The site on this Streptococcus MarR family transcriptional regulator poses a problem of mixed chemistry. Nonpolar side chains lie beside an acidic group and an exposed loop backbone, and covering them means displacing water from surfaces with very different needs. Every structure and binding effect described here comes from computation, not experiment.

Target sequence: MEHEHIGVLIKMASLEFDRQSNNLLISENLTASQFKILKYLTLHPQASVRQIDLELFFGMTNPTVTGIIQNLEKKELITRQNHPVDRRSKVILLTEKAMTMHDKILETSNLIEAGFTNKLNPEEIALLRPLLIKLLKTQHEKVNKGGLNASQ

Starting minibinder, 93 residues: LEEEKKVIKDVFSRNEELKKILEKIDEKLLREMAKALRRFAGRMSKSVLANMMIWLLIRKGGFPIDSVKVVEALEKAFSESEEFEKLRKRLRS

The predicted pose of the binder on its target:
């Protein structure tokens, strides 16, 4: 493991993050994928997020995002409407139910993060964060111009 | 609900774009917005309240909203409104 390429180590860490997230989210009746989209929407102004924005930010296909969105709709956490200009795009709204969960969503996100990084001290986290951001810079520069910075 | 309606009118009067929206809100929508304010103003942040108002404007009012600009305007208007702070304090007591 000490000699693995950084890209491989990041992939392995990402898979472990998803495993830990799914385990913690069982009690919330959400998958890691559903939760990450719900959190993203919580951090953005109502009706400012298009489905294409989620595809680009998370690197997901249209059918994958559509499936997650349909599940969140069944849970009454979001609704959709067609974009008034680009009819191929849908604008996503949090429901009143989801908005009342705002603090719980952010607390759950913090618990997942704390559980994932608990082997790192604050100084190690502070060093790691900007390095990861630097590796992601080109992809997230495009998304940031279309919405709020989800890493904040 | 009369106090909550007055707060909504005060908040929306503090910005030109919000004033245009206020002029088009019917009594039924104003009542729904007032109910949300009564239920949530004491326990939710100004940011969440702003997004709730936008949700009602879109879903129940059919308004075409530039949500980034309107959220910012509402957050500022809530922060400047003494009527809102009086209502919030009363609902928290």
């Amino acid at each position: 493991m000490e000699h693995e390429h950084i890209g491989v180590l990041i992939k392995m860490a990402s898979l472990e993050f998803d495993r830990q997230s799914n385990n913690l989210l069982i009690s919330e009746n959400l998958t890691a994928s559903q939760f990450k989209i719900l959190k993203y929407l919580t951090l953005h102004p109502q009706a400012s997020v298009r489905q294409i924005d989620l595809e680009l930010f998370f690197g997901m296909t249209n059918p994958t995002v559509t499936g997650i969105i349909q599940n969140l709709e069944k849970k009454e956490l979001i609704t959709r409407q067609n974009h008034p200009v680009d009819r191929r795009s849908k604008v996503i709204l949090l429901t009143e139910k989801a908005m009342t969960m705002h603090d719980k969503i952010l607390e759950t996100s913090n618990l997942i993060e704390a559980g994932f990084t608990n082997k790192l001290n604050p100084e190690e986290i502070a060093l790691l964060r900007p390095l990861l951001i630097k590796l992601l810079k080109t992809q997230h520069e495009k998304v940031n111009k279309g919405g709020l910075n989800a890493s904040q | 609900l009369e106090e909550e309606k007055k707060v909504i009118k005060d908040v929306f009067s503090r910005n030109e774009e919000l004033k245009k929206i206020l002029e088009k809100i019917d009594e039924k929508l104003l009542r729904e917005m007032a109910k949300a304010l009564r239920r949530f103003a004491g326990r939710m942040s100004k940011s969440v309240l702003a997004n709730m108002m936008i949700w009602l404007l879109i879903r129940k009012g059919g308004f075409p909203i530039d949500s980034v600009k309107v959220v910012e305007a509402l957050e500022k208007a809530f922060s400047e409104s003494e009527e809102f702070e009086k209502l919030r304090k009363r609902l928290r007591s």

Each design edits the baseline, the best binder up to that point.

## Design 1: positions 54 and 67

Binder I54 rests against target Q46, and binder S67 hydrogen-bonds to that residue's backbone. What does I54Y+S67Y do?

Result: The design ranks far worse, and no reliable bound arrangement emerges. Two large rings may crowd the target loop, though either edit could be responsible.

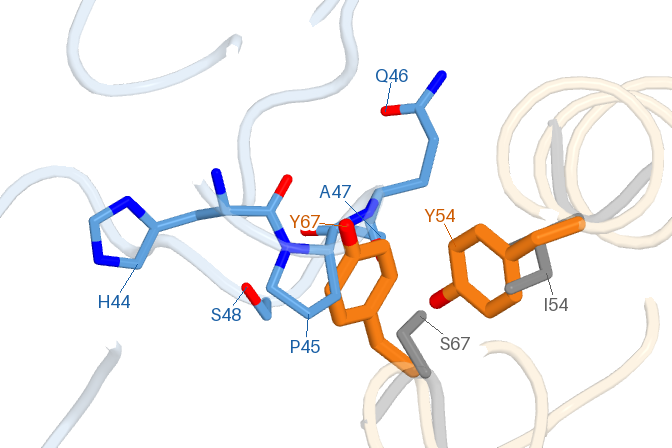
I54Y+S67Y is overlaid on the baseline pose near target P45, Q46 and A47, with old side chains gray, new ones orange and target residues blue. Here and below, any dashes link polar atoms that lie close in one sampled model; the text goes by what most predictions agree on, which may be fewer bonds.

## Design 2: position 67

S67T adds a methyl group to the side chain that bonds to target Q46. Does it matter?

Result: Predicted affinity is about the same, so S67 stays. Threonine keeps the backbone bond and also leans on Q46, while contact with target P45 passes from binder V71 to V68. Either small hydroxyl side chain seems adequate.

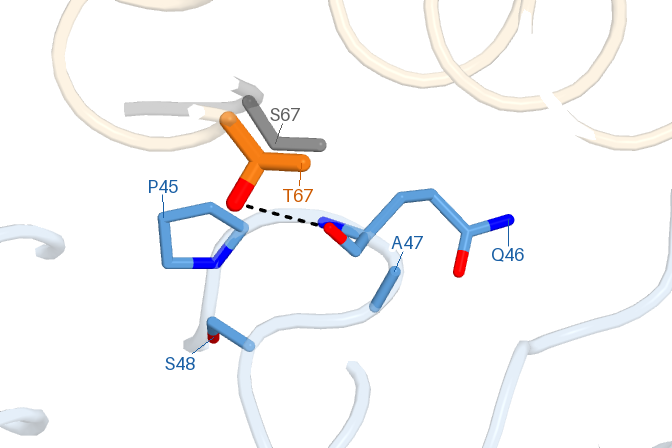
S67T is shown beside target P45, Q46, A47 and S48.

## Design 3: positions 44 and 52

Binder M44 lies against target T100, and binder M52 against target M99. How does M44E+M52S fare?

Result: The modelled interaction gets much weaker, leaving the binder's placement uncertain. A charge and a short polar group probably cover this target helix poorly, but their effects cannot be separated.

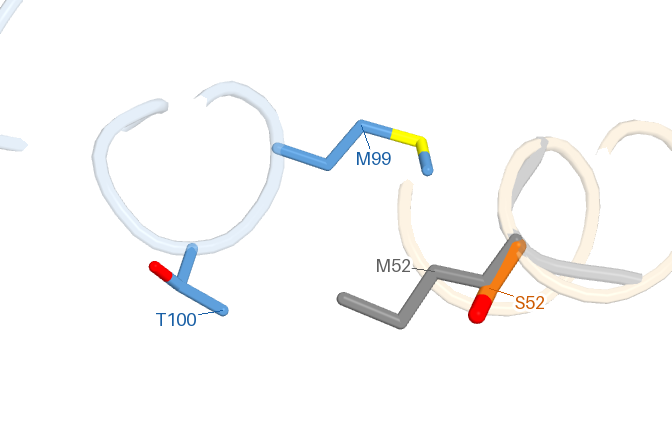
M52S is overlaid on the baseline pose beside target M99 and T100.

## Design 4: positions 52 and 54

In the binder's fourth helix, M52 meets target M99 and I54 meets target Q46. What follows from M52K+I54Q?

Result: It scores below the baseline, with no dependable model of the complex. Both replacements are long, which suggests that reach cannot substitute for nonpolar character at one or both positions.

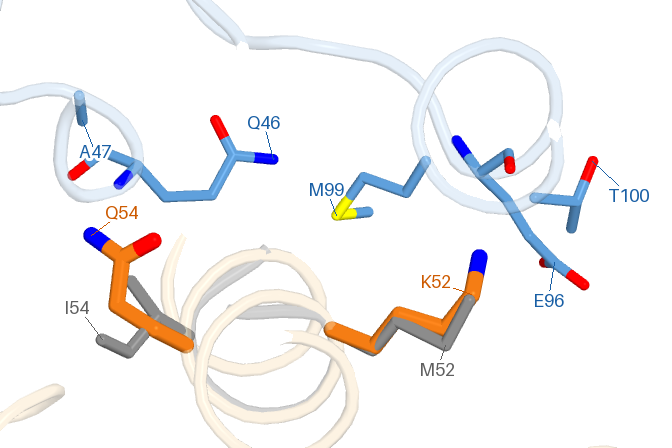
M52K+I54Q is superimposed on the baseline pose near target Q46, E96 and M99.

## Design 5: positions 39 and 58

Binder R39 forms a salt bridge with target E96, while binder I58 touches target L93. What is the effect of R39K+I58E?

Result: Predicted affinity is far lower, and the new contacts cannot be assigned. Lysine preserves the positive charge, so placing glutamate against a leucine is the likelier cost, although that edit is not tested alone.

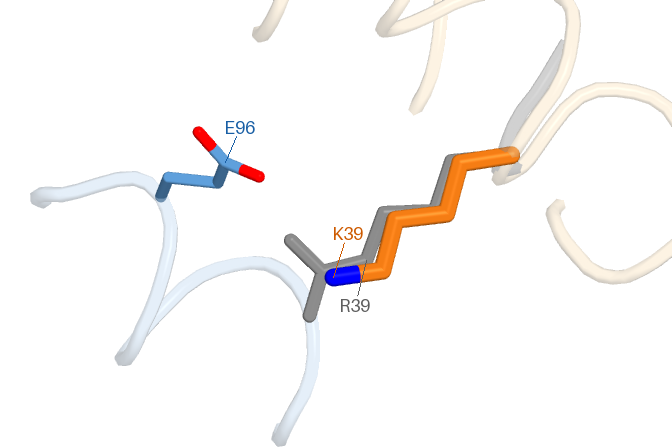
R39K is overlaid on the baseline pose next to target E96.

## Design 6: position 59

Binder R59 also lies against target L93. What happens when R59E reverses its charge?

Result: The design ranks worse and cannot be placed with confidence. Arginine's long hydrocarbon stem may cover the leucine, whereas the shorter glutamate would bring charge close to it.

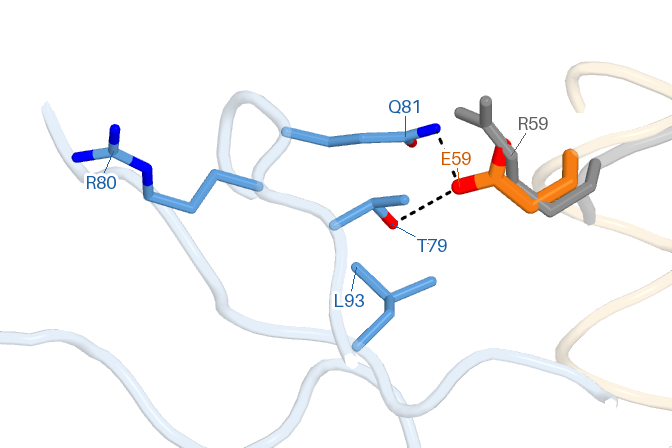
R59E appears with target T79, R80, Q81 and L93.

## Design 7: position 71

V71, in the binder's fifth helix, touches target P45. How does V71F compare?

Result: The modelled interaction gets much stronger, and V71F joins the baseline. F71 still meets P45, and binder N51 now also touches that proline and hydrogen-bonds to the backbone of target H44. Aromatic faces pair well with proline rings, which may seat this loop more snugly.

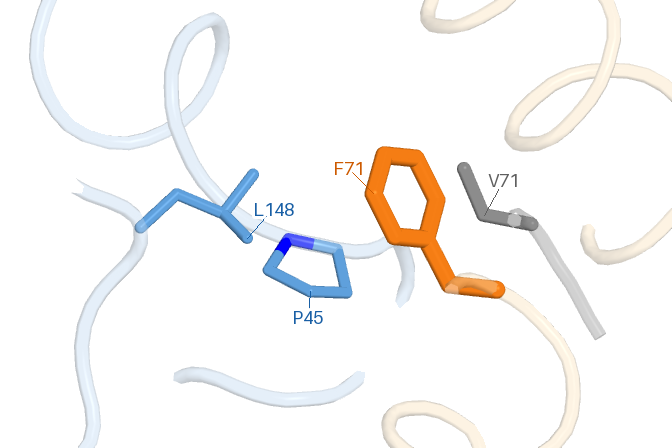
V71F is shown with target P45 and L148.

## Design 8: positions 51 and 65

Binder N51 bonds to the backbone of target H44 and Q46, while binder loop residue I65 grazes target P84. What does N51R+I65M do?

Result: The modelled interface deteriorates sharply. R51 bonds to the backbone of target T42 and H44, and M65 brushes target V85. Target Q46 loses its backbone bonds to binder positions 51 and 67 and its contact with binder W55. The longer arginine probably disturbs this network, though I65M may contribute.

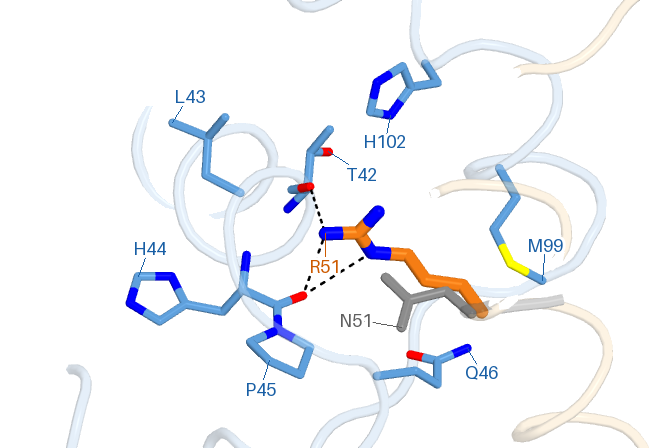
N51R appears among target residues including T42, H44, P45 and Q46.

## Design 9: position 44

From a binder loop, M44 covers target T100. How does the similarly sized replacement M44Q fare?

Result: Predicted affinity is lower. Q44 only skims target M99 and T100, and binder N51 loses its bond to target H44. A polar amide seems less suited to this patch than methionine's greasy tip.

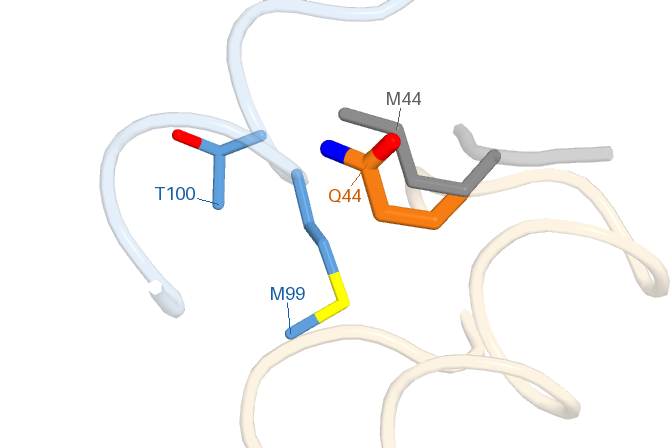
M44Q is shown beside target M99 and T100.

## Design 10: positions 40 and 64

Binder F40 lies across target E96 and T100, and binder P64 is in marginal contact with target P84. What comes of F40H+P64A?

Result: The ranking hardly moves, and neither edit is kept. H40 hydrogen-bonds to E96 but gives up the phenyl ring's packing, while A64 settles against P84. Gains and losses may cancel.

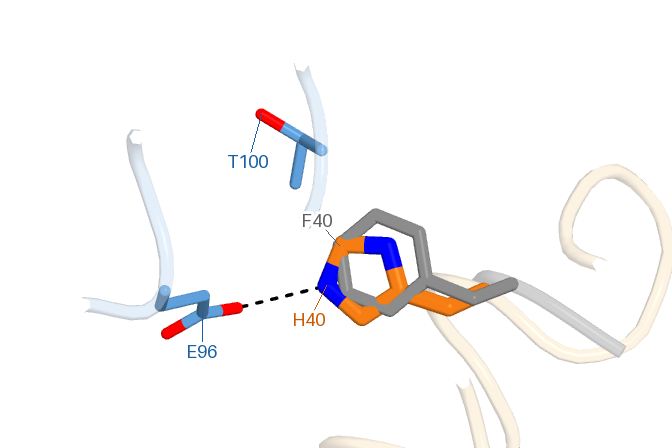
F40H appears beside target E96 and T100.

## Design 11: positions 43 and 51

Binder R43 scarcely reaches target D103, whereas binder N51 bonds to the backbone of target H44 and Q46. Where does R43M+N51L rank?

Result: It scores far below the baseline, without a trustworthy bound geometry. Leucine resembles asparagine in size but its side chain cannot hydrogen-bond, a plausible cause that this pairing does not isolate.

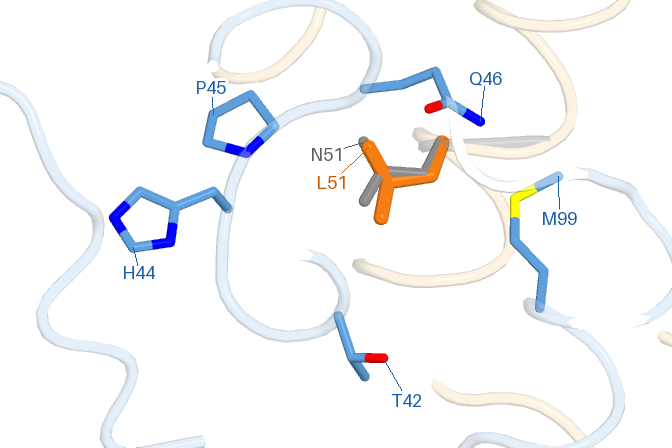
N51L is superimposed on the baseline pose near target H44, P45 and Q46.

## Design 12: positions 39 and 55

Binder R39 pairs with target E96, and binder W55 spans target Q46, L93 and M99. What does R39K+W55Y change?

Result: The modelled interface improves, and both edits carry forward. K39 keeps the salt bridge, and Y55 adds target L94 and T95 to the contacts of W55. Binder M52 now reaches target E96, and binder R59 target T79. The smaller ring may fit better, but the credit cannot be divided, and W55 makes those same contacts in the starting design.

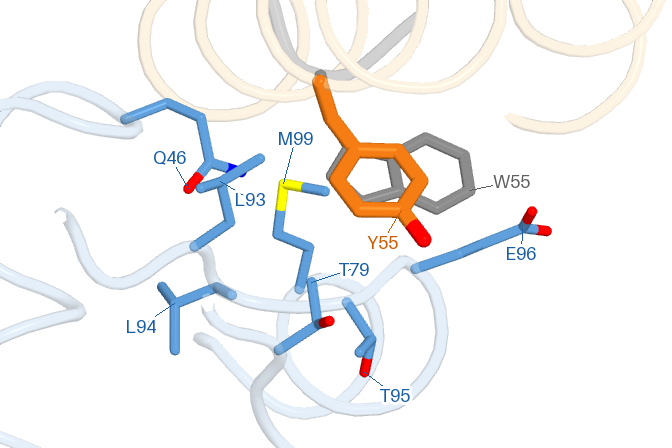
W55Y is shown among target residues including Q46, L93, L94, T95 and M99.

## Design 13: position 40

F40, in the binder's third helix, rests on target E96 and T100. What does the added hydroxyl of F40Y do?

Result: Predicted affinity is higher, and Y40 enters the baseline. It hydrogen-bonds to E96 while retaining both packing contacts, apparently combining what histidine and phenylalanine offer separately.

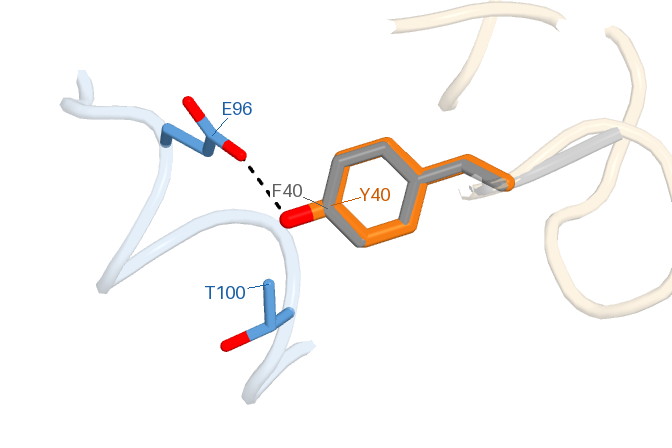
F40Y is shown with target E96 and T100.

## Design 14: position 52

Binder M52 sits against target E96 and M99. How does M52L compare?

Result: The two score about level, so M52 remains. Leucine touches the same residues, suggesting that nonpolar bulk matters here more than sulfur.

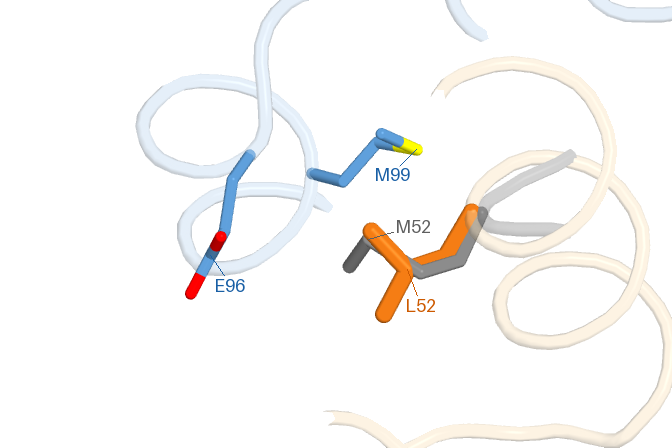
M52L appears next to target E96 and M99.

## Design 15: position 39

Binder K39 forms a salt bridge with target E96. What happens when K39N removes the charge?

Result: The modelled interaction is essentially unchanged, and K39 stays. N39 has no persistent contact with the target. The bridge may add little because water competes for both charges.

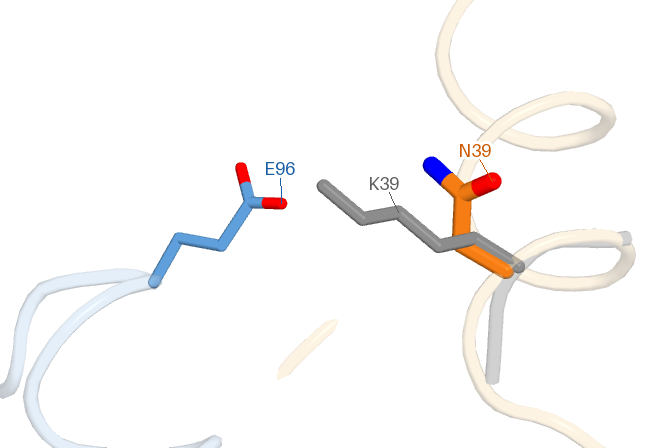
K39N is shown near target E96.

## What the predictions favor

The best binder is design 13, which carries R39K+F40Y+W55Y+V71F. It ranks far better than the start and has a confidently predicted interface.

Final sequence: LEEEKKVIKDVFSRNEELKKILEKIDEKLLREMAKALRKYAGRMSKSVLANMMIYLLIRKGGFPIDSVKVFEALEKAFSESEEFEKLRKRLRS

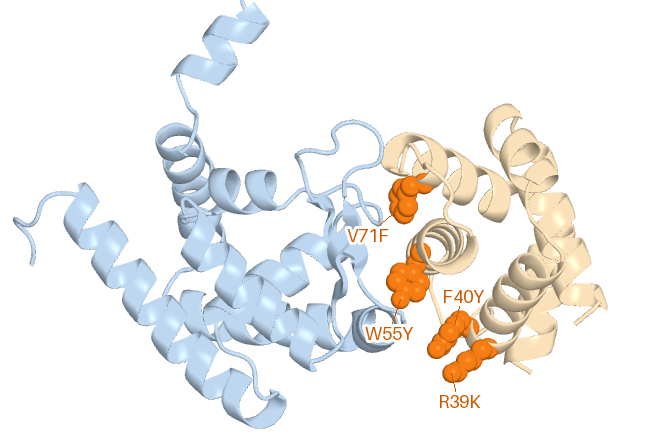
The final complex shows the target in pale blue and the binder in pale orange, with side chains that differ from the start as orange spheres.

Along the target loop from H44 to S48, the predictions favor an aromatic ring at binder position 71, against target P45, and compact hydrogen-bonding groups facing the backbone: asparagine at 51 and serine or threonine at 67.

Across target Q46, L93, M99 and T100, they favor nonpolar cover from binder M44, methionine or leucine at 52, I54, I58 and the stem of R59, around an aromatic residue at 55. Support for I54, I58 and Y55 comes only from paired edits, and binder V48, which touches target M99 and H102, is untested. Beside target E96, tyrosine is preferred at binder position 40, where it both packs and hydrogen-bonds, while the charge at 39 appears dispensable.

The predictions disfavor glutamine at binder position 44 and glutamate at 59. Paired edits also caution against polar or charged groups at 52, 54 and 58, tyrosines at 54 and 67 together, and arginine or leucine at 51.